# Refining an antibody Fv against a DUF559 domain

The starting design is an antibody Fv whose heavy chain (HC) and light chain (LC) sit across helices, strands and loops of a DUF559 domain-containing protein from Pseudomonadota.

Target: MSTHEKLLTADNPILRQRAKAMRQEMSEAEAKLWQHLRAGRLNGYKFRRQQPMGNYIVDFMCVTPKLIVEADGGQHAEQAGYDHARTAYLNSLSFTVLRFWDHEILQQTNDVLTEILRVLQELEKQAAQAD

Starting design: VH: QVQLQQSDAELVKPGASVKISCKASGYDLTSRSMHWVKQKPEQGLEWIGYIFLLTGSTKYNEKFKGKATLTADKSSSTAYMQLNSLTSEDSAVYFCKMSPMGYWGQGTTLTVSS VL: DIVMTQSQKFMSTSLGNRVSVTCKASQNIGNALAWFQQKPGQSPKTLIYSASSRFSGVPDRFTGSGSGTDFTLTINNVQSEDLAEYFCQQHYQYPYTFGGGTKLEIK

Co-folded model of the target and the binder:
């Protein structure tokens, strides 16, 4: 966890406690995706789950490069406006956001992982060129 | 308010190509995939494929490989479907939609007539 | 490809009645099924996803049930605005496929 990520989460003890509780309770799709992301299993990239970011708790976060991955269940399908504001906030912190439906994660897992990996690699390429 | 706004109806001759657009408002299209569906009277609905706007990644129904090409312009939150080598069998209403749990565009009617 | 079968192409009912629209998958698809409503001249609207979850703005008189291969959309207390065609769609594996539709008429 980078120093920047720790400062964002450490400044709100209520969110830290909620994130800790949520890390102990996962949906089926979240659990399936986490099994592929944890411990650097996706090409060595480090992910954290249920991380506080401002007024939001994000599903999966990679800090280097800055990528957030969200699993959207049925209750999230109607929240496109909320998702827009959430994405704008996370983008203001230099994070790219990817969203996948729970059924995509559960039934097309390899396609989801391929897309996440492509974005991670493109973000690294862009960062190397930004000097 | 989430809205998917598609381009206007097209009347074209056999052999031509068309490009149908689908513009999203009220949400960030770059973070999600956009799907395309064909509807013909009496033949029902067929899934064409999807495009993931951020990377341009696509998946196609085998029936539409070579017929349809999906592209996107993330700066304008717009997805596109180009249909090539049109025949009367391509006459249909075409929809963009978010994945099965999402909103549908209003549809774009394509008529291919000699 | 997974074949989705809606064996009833047409159904008739009266206002206030309960009707059930069925959909059968050619293989086990878990709960990966959606239901759509299409009124004449309009685009489809999502009613149900993941077999039983209602989409935003859908009245609670629409319920989805089933898993595996057999799925049902139930409309309780049928209203005049329910005159439409109803389609199921599997989202279990590519290519995604639709049922042939069931047209509901109200006497």
């Amino acid at each position: 966890m980078s120093t920047h990520e720790k400062l964002l989460t450490a400044d709100n003890p209520i969110l830290r406690q909620r994130a800790k509780a949520m890390r102990q309770e996962m949906s089926e799709a979240e659990a399936k995706l986490w099994q592929h992301l944890r411990a650097g299993r996706l090409n060595g990239y480090k992910f954290r789950r249920q991380q506080p970011m401002g007024n939001y708790i994000v599903d999966f976060m990679c800090v280097t490069p800055k990528l957030i991955v969200e699993a959207d269940g049925g209750q999230h399908a109607e929240q496109a406006g909320y998702d827009h504001a959430r994405t704008a906030y996370l983008n203001s912190l230099s994070f790219t956001v990817l969203r996948f439906w729970d059924h995509e994660i559960l039934q097309q897992t390899n396609d989801v992982l391929t897309e996440i990996l492509r974005v991670l690699q493109e973000l690294e390429k862009q960062a190397a060129q930004a000097d | 308010q989430v809205q998917l706004q598609q381009s206007d109806a097209e009347l074209v001759k056999p052999g031509a190509s068309v490009k149908i657009s689908c513009k999203a408002s009220g949400y960030d299209l770059t973070s999600r995939s956009m799907h395309w569906v064909k509807q013909k009277p009496e033949q029902g609905l067929e899934w064409i494929g999807y495009i993931f706007l951020l990377t341009g990644s696509t998946k196609y129904n085998e029936k539409f490989k070579g017929k349809a090409t999906l592209t996107a312009d993330k700066s304008s939150s717009t997805a596109y479907m180009q249909l090539n080598s049109l025949t009367s069998e391509d006459s249909a209403v075409y929809f963009c939609k978010m994945s099965p749990m999402g909103y549908w565009g209003q549809g774009t009617t394509l008529t291919v007539s000699s | 490809d997974i074949v989705m079968t809606q064996s009833q192409k047409f159904m008739s009912t009266s206002l206030g009645n309960r009707v059930s629209v069925t959909c059968k998958a050619s293989q086990n698809i878990g709960n990966a099924l959606a239901w759509f409503q299409q009124k004449p001249g309009q685009s489809p609207k999502t009613l149900i996803y993941s077999a039983s979850s209602r989409f935003s703005g859908v009245p609670d008189r629409f319920t989805g049930s089933g898993s595996g291969t057999d799925f049902t959309l139930t409309i309780n207390n049928v209203q005049s605005e329910d005159l439409a065609e109803y389609f199921c769609q599997q989202h279990y594996q590519y290519p995604y496929t639709f049922g042939g539709g069931t047209k509901l008429e109200i006497k």

Numbering runs sequentially along each chain, not by an antibody scheme. CDR-H1 pairs with the target backbone at Arg99, CDR-H2 lies against the helix bearing target Glu115, and CDR-H3 covers target Trp101 and His103. The LC reaches target Gly74 and Gln108. All structures and outcomes here are computed predictions, untested by experiment.

## Trial 1

Q: HC Phe52 touches target Leu98, Phe100 and Glu115, HC Leu54 meets target Val119, and LC Phe55 meets target Ala77. HC Gly102 has no steady partner. Would HC F52Y + HC L54F + HC G102D + LC F55L be expected to raise or lower binding?

A: Raise it, most likely, making this the current lead. The pose shifts. HC Tyr52 keeps target Phe100 and Glu115, while HC Phe54 spreads over target Thr96, Val119, Glu122 and Leu123. HC Asp102 forms a backbone hydrogen bond with target Gln75, and LC Leu55 nestles against target Gly74, His76 and Trp101. Fuller nonpolar packing may help, though no replacement earns individual credit.

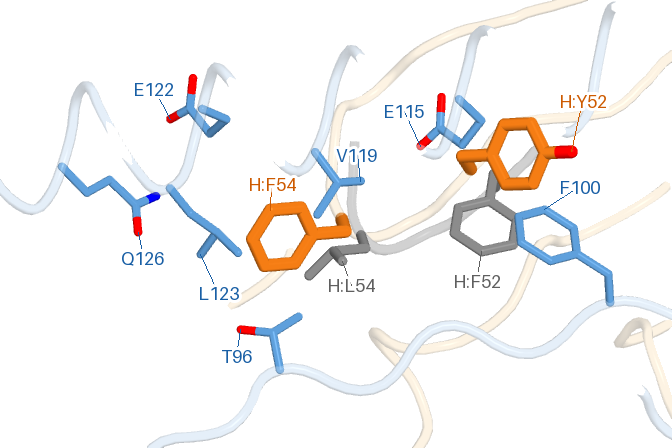
HC L54F + F52Y near target Phe100, Glu115, Val119 and Leu123, with old side chains gray, new ones orange and target residues blue. Here and below, any dashes link polar atoms that lie close in one sampled model; the discussion ignores those that don't recur across predictions.

## Trial 2

Q: HC Tyr52 rests on target Phe100 and Glu115. Does HC Y52I make predicted binding less effective than the current lead's?

A: Yes, far less effective. No reliable pose emerges, but branched isoleucine may be a poor substitute for a flat ring here.

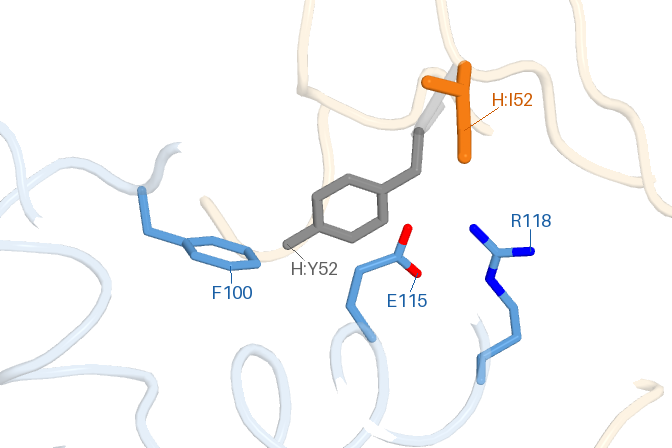
HC Y52I beside target Phe100, Glu115 and Arg118.

## Trial 3

Q: HC Ser31 touches target Val97 and pairs backbones with target Arg99. Following HC S31W, how does the binder compare with the current lead?

A: It is predicted to bind far worse and cannot be placed with confidence. Tryptophan is probably too bulky where the backbones approach closely.

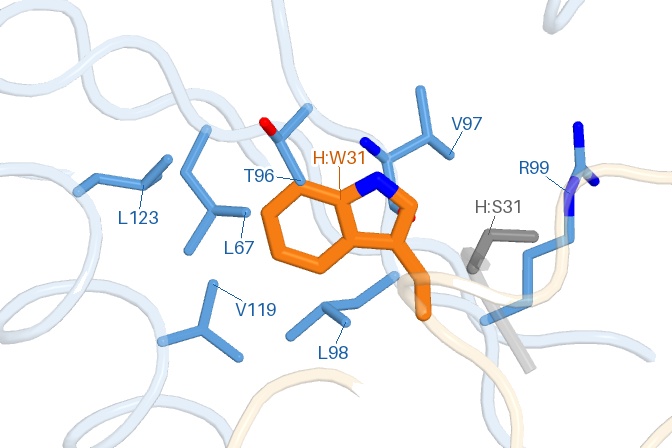
HC S31W, overlaid on the earlier pose, near target Val97, Leu98 and Arg99.

## Trial 4

Q: HC Tyr52, HC Phe54 and LC Leu55 hold their trial 1 contacts, and LC Gln93 grazes target Gln108. Does HC Y52F + HC F54L + LC L55F + LC Q93N bring stronger predicted binding?

A: No, it weakens greatly. HC Phe52 regains target Leu98, but HC Leu54 keeps only target Val119 and LC Phe55 has no steady contact. LC Asn93 still grazes target Gln108. HC Asp102 remains yet loses its backbone bond, suggesting that this bond depends on the surrounding fit.

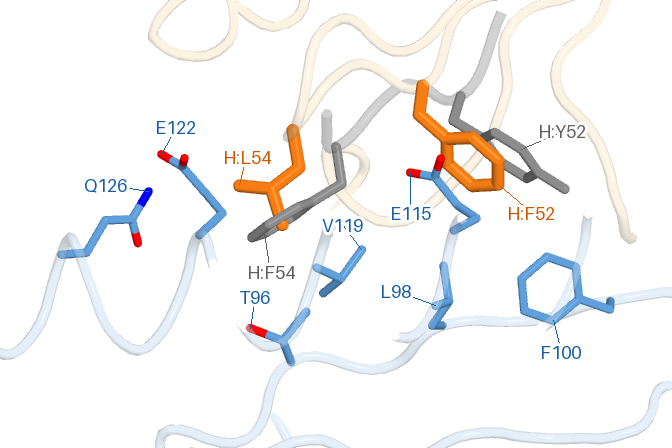
HC F54L + Y52F near target Leu98, Phe100, Glu115 and Val119.

## Trial 5

Q: LC Ser50 brushes target His103. Would LC S50G be expected to raise or lower binding?

A: Lower it, most likely. Glycine makes no lasting contact. HC Arg32 gains a salt bridge to target Asp72, but contacts with target Gln75, His76 and Asp83 are lost. A more flexible loop may unsettle the fit.

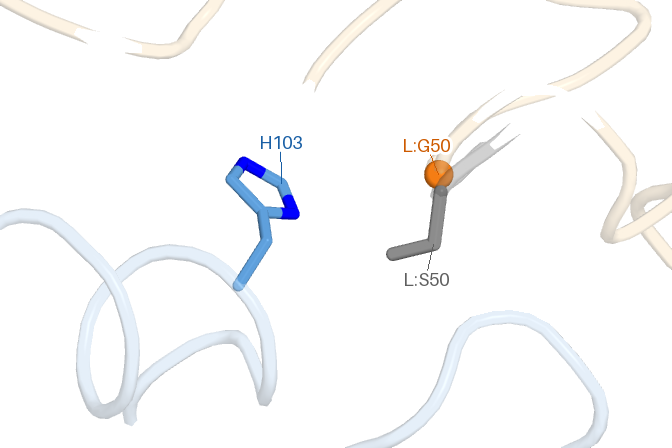
LC S50G beside target His103.

## Trial 6

Q: HC Tyr27 touches target His84, HC Ser31 pairs with target Arg99, HC Thr55 hydrogen-bonds to target Glu115, and HC Met101 meets target Gln75 and Asp83. Does HC Y27N + S31N + T55H + M101V make predicted binding less effective?

A: Yes, much less effective. With several contact sites altered and no dependable pose, the cause cannot be assigned.

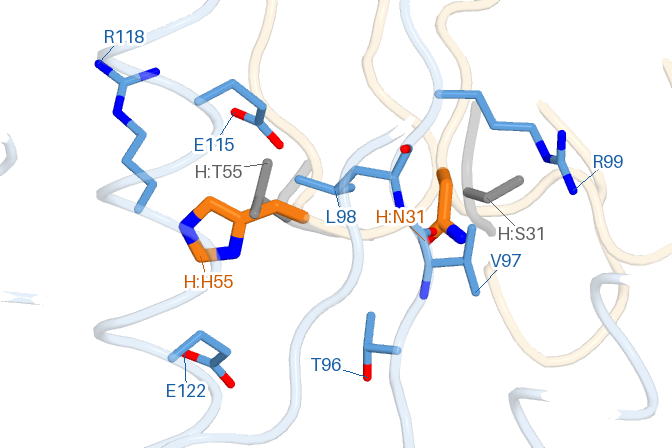
HC T55H + S31N, overlaid on the earlier pose, near target Val97, Arg99, Glu115 and Arg118.

## Trial 7

Q: LC His91 packs against and hydrogen-bonds to target His103, while its backbone bonds to target Gln108. Following LC H91A, how does the binder compare with the current lead?

A: Predicted binding is far worse, and the pose is uncertain. Alanine offers neither a ring nor a side-chain hydrogen bond, so an anchor is probably lost.

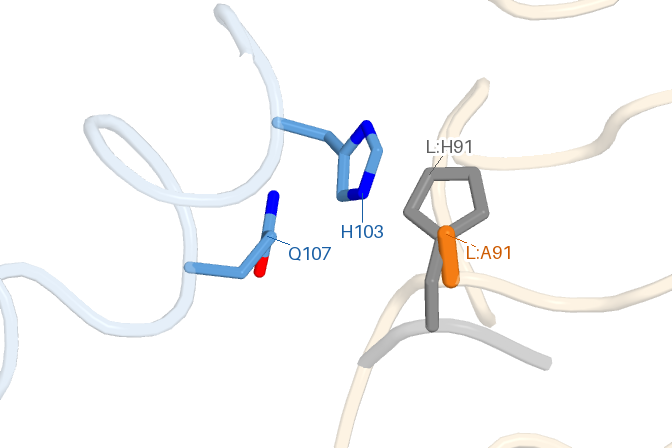
LC H91A near target His103 and Gln107.

## Trial 8

Q: HC Asp28 skims target His84 and Thr87. LC Tyr49 hydrogen-bonds to target Gly73's backbone and lies against target Trp101 and His103. Does HC D28H + LC Y49E bring stronger predicted binding?

A: No, it weakens. HC His28 skims only target His84, and LC Glu49 scarcely reaches target His103. Lost aromatic packing is a plausible cause, though the replacements are not separated.

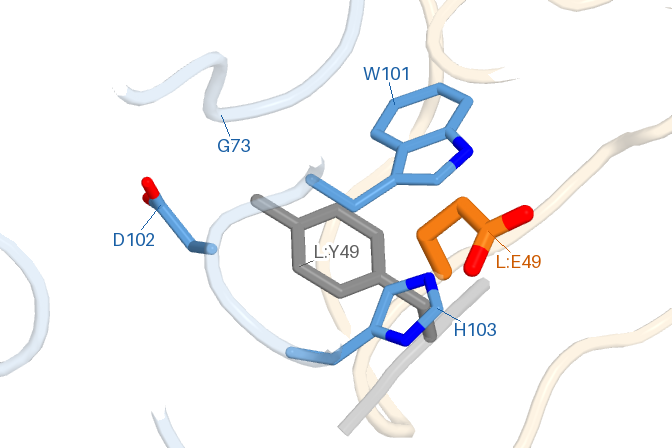
LC Y49E near target Gly73, Trp101, Asp102 and His103.

## Trial 9

Q: HC Gly26 grazes target His84, and HC Tyr52 covers target Phe100 and Glu115. HC Ser57 hydrogen-bonds to target Glu115 and Arg118, as LC Tyr92's backbone does to target Gln108. Would HC G26E + HC Y52S + HC S57T + LC Y92H be expected to raise or lower binding?

A: Lower it sharply, most likely. No trustworthy pose results. Losing the HC Tyr52 ring may contribute, as trial 2 suggests.

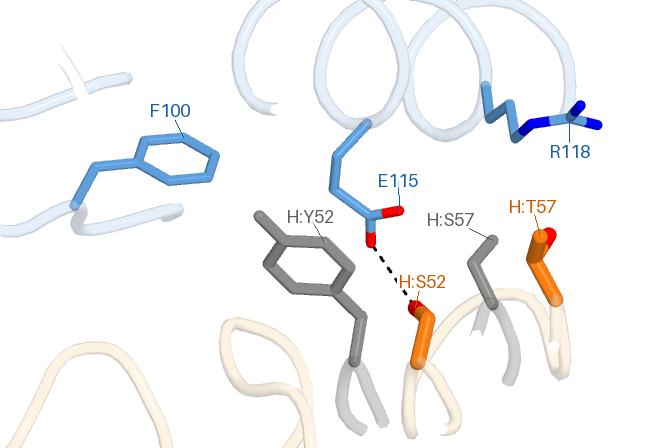
HC S57T + Y52S near target Phe100, Glu115 and Arg118.

## Trial 10

Q: HC Arg32 sits near target Arg99, which is also positively charged. Does HC R32H make predicted binding less effective?

A: No, more effective, and this becomes the current lead. HC His32 packs against target Arg99. Mostly neutral histidine probably relieves the repulsion, and at little cost, since the arginine's salt bridge to target Asp72 is already absent.

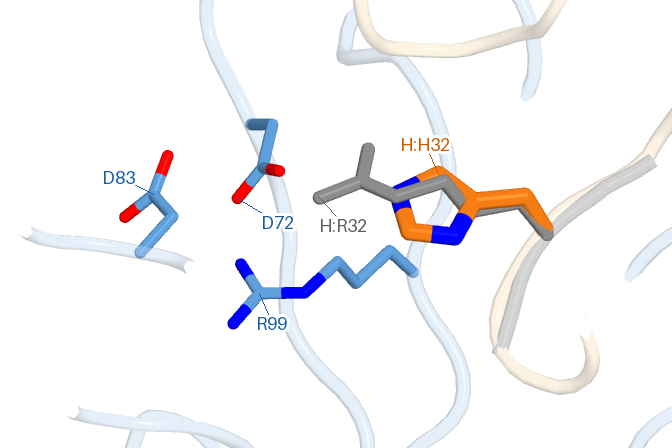
HC R32H near target Asp72, Asp83 and Arg99.

## Trial 11

Q: LC Tyr49, a framework residue, contacts target Gly73, Trp101 and His103. Following LC Y49D, how does the binder compare with the current lead?

A: It is predicted to bind worse. LC Asp49 makes only a hydrogen bond to target His103, which apparently cannot replace the ring's broad packing. Both acidic replacements here may also suffer from nearby target Asp102.

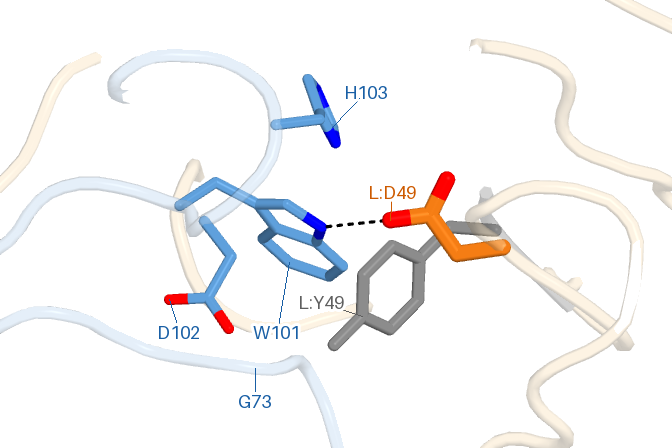
LC Y49D near target Gly73, Trp101, Asp102 and His103.

## Trial 12

Q: HC His35 brushes target Glu104, and HC Met101 touches target Asp83. LC Leu55 meets target Gly74, His76 and Trp101, and LC Tyr94 meets target Gln108. Does HC H35Y + HC M101N + LC L55Y + LC Y94N bring stronger predicted binding?

A: No, it weakens greatly. HC Asn101 hydrogen-bonds to target Asp83, but HC Tyr35 and LC Asn94 lack steady partners, and LC Tyr55 loses target His76. Together, the packing losses may outweigh the new bond.

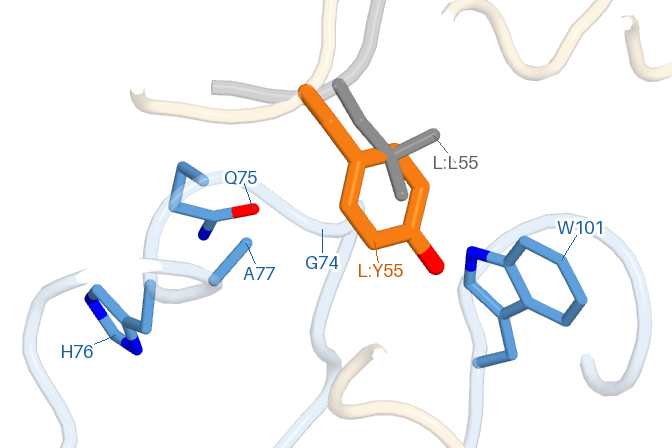
LC L55Y near target Gly74, His76 and Trp101.

## Trial 13

Q: HC Gly26 grazes target His84, and HC Ser99 hydrogen-bonds to target Glu104. Would HC G26N + S99N be expected to raise or lower binding?

A: Raise it, most likely, and both replacements join the current lead. HC Asn26 still grazes target His84, while HC Asn99 trades the hydrogen bond for packing against target Trp101. That trade may explain the gain, but neither replacement is tested alone.

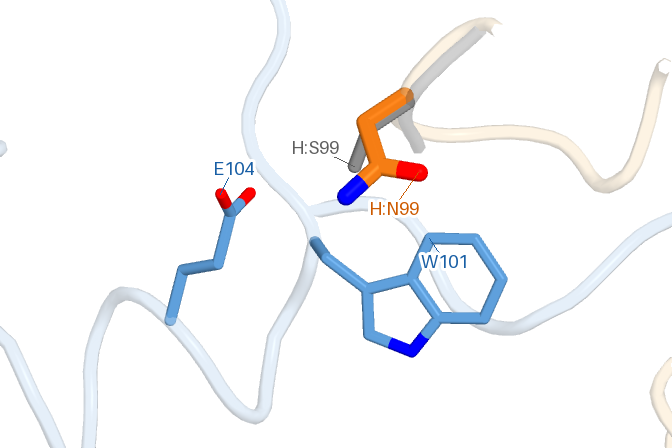
HC S99N near target Trp101 and Glu104.

## Trial 14

Q: LC Leu55 lies against target Gly74, His76 and Trp101. Does LC L55F make predicted binding less effective?

A: No, about equally effective, and the current lead keeps leucine. Phenylalanine touches the same residues. Elsewhere, a backbone bond to target Gly74 appears while backbone bonds to target Gln75 and His76 disappear, perhaps balancing out.

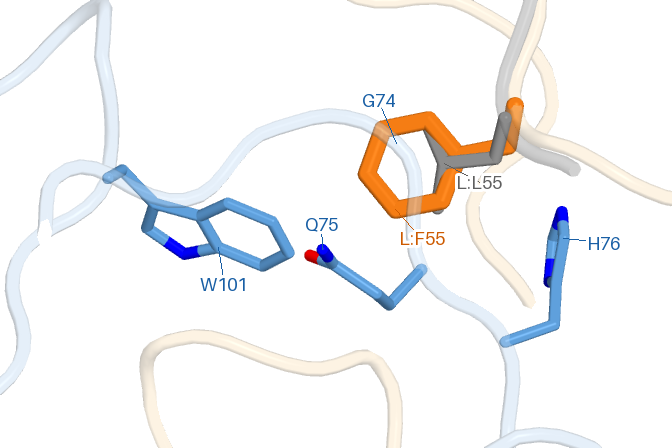
LC L55F near target Gly74, Gln75, His76 and Trp101.

## Trial 15

Q: HC Tyr50 skims target Asp111, and HC Tyr52 rests on target Phe100 and Glu115. Following HC Y50W + Y52R, how does the binder compare with the current lead?

A: It is predicted to bind far worse. HC Trp50 skims target Glu115, while HC Arg52 keeps tyrosine's partners and hydrogen-bonds to target Arg99's backbone. These local contacts do not explain the drop, though losses at target Gln75, His76 and Arg118 suggest a disturbed fit.

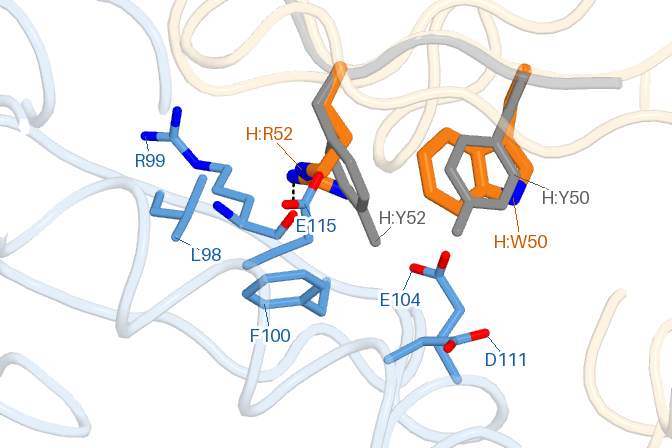
HC Y52R + Y50W near target Arg99, Phe100, Asp111 and Glu115.

## The final design and what the target wants

The best design comes from trial 13 and is predicted to bind far better than the start. It carries HC G26N + R32H + F52Y + L54F + S99N + G102D and LC F55L.

Final design: VH: QVQLQQSDAELVKPGASVKISCKASNYDLTSHSMHWVKQKPEQGLEWIGYIYLFTGSTKYNEKFKGKATLTADKSSSTAYMQLNSLTSEDSAVYFCKMNPMDYWGQGTTLTVSS VL: DIVMTQSQKFMSTSLGNRVSVTCKASQNIGNALAWFQQKPGQSPKTLIYSASSRLSGVPDRFTGSGSGTDFTLTINNVQSEDLAEYFCQQHYQYPYTFGGGTKLEIK

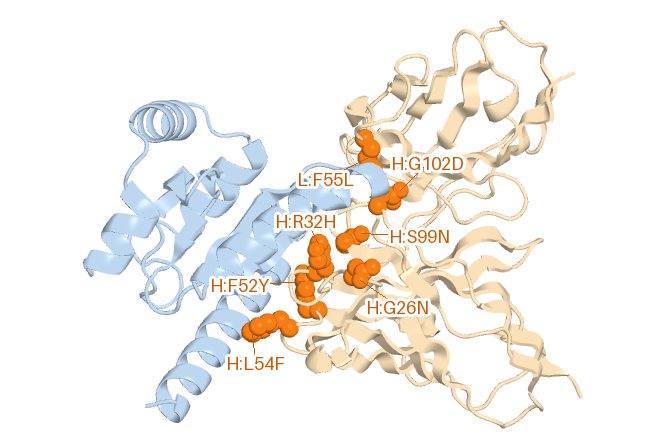
The final complex, with the target pale blue, the binder pale orange and side chains that differ from the start as orange spheres.

Single replacements give the clearest guidance. The predictions favor an aromatic ring at HC 52 against target Phe100 and Glu115. Beside target Arg99, they favor a small residue at HC 31 and histidine over arginine at HC 32. Around target His103, they favor LC Tyr49, Ser50 and His91. At LC 55, leucine and phenylalanine serve about equally in the final design.

Combined replacements point, less certainly, to a large hydrophobic residue at HC 54 over target Val119 and Leu123, asparagine at HC 99 against target Trp101, and a backbone bond from HC 102 to target Gln75. The small hydroxyl side chains of HC Thr55 and Ser57 bond to target Glu115 in both the starting and final designs.

The predictions disfavor bulk at HC 31, positive charge at HC 32, acids at LC 49, glycine at LC 50, and removing the rings at HC 52 or LC 91.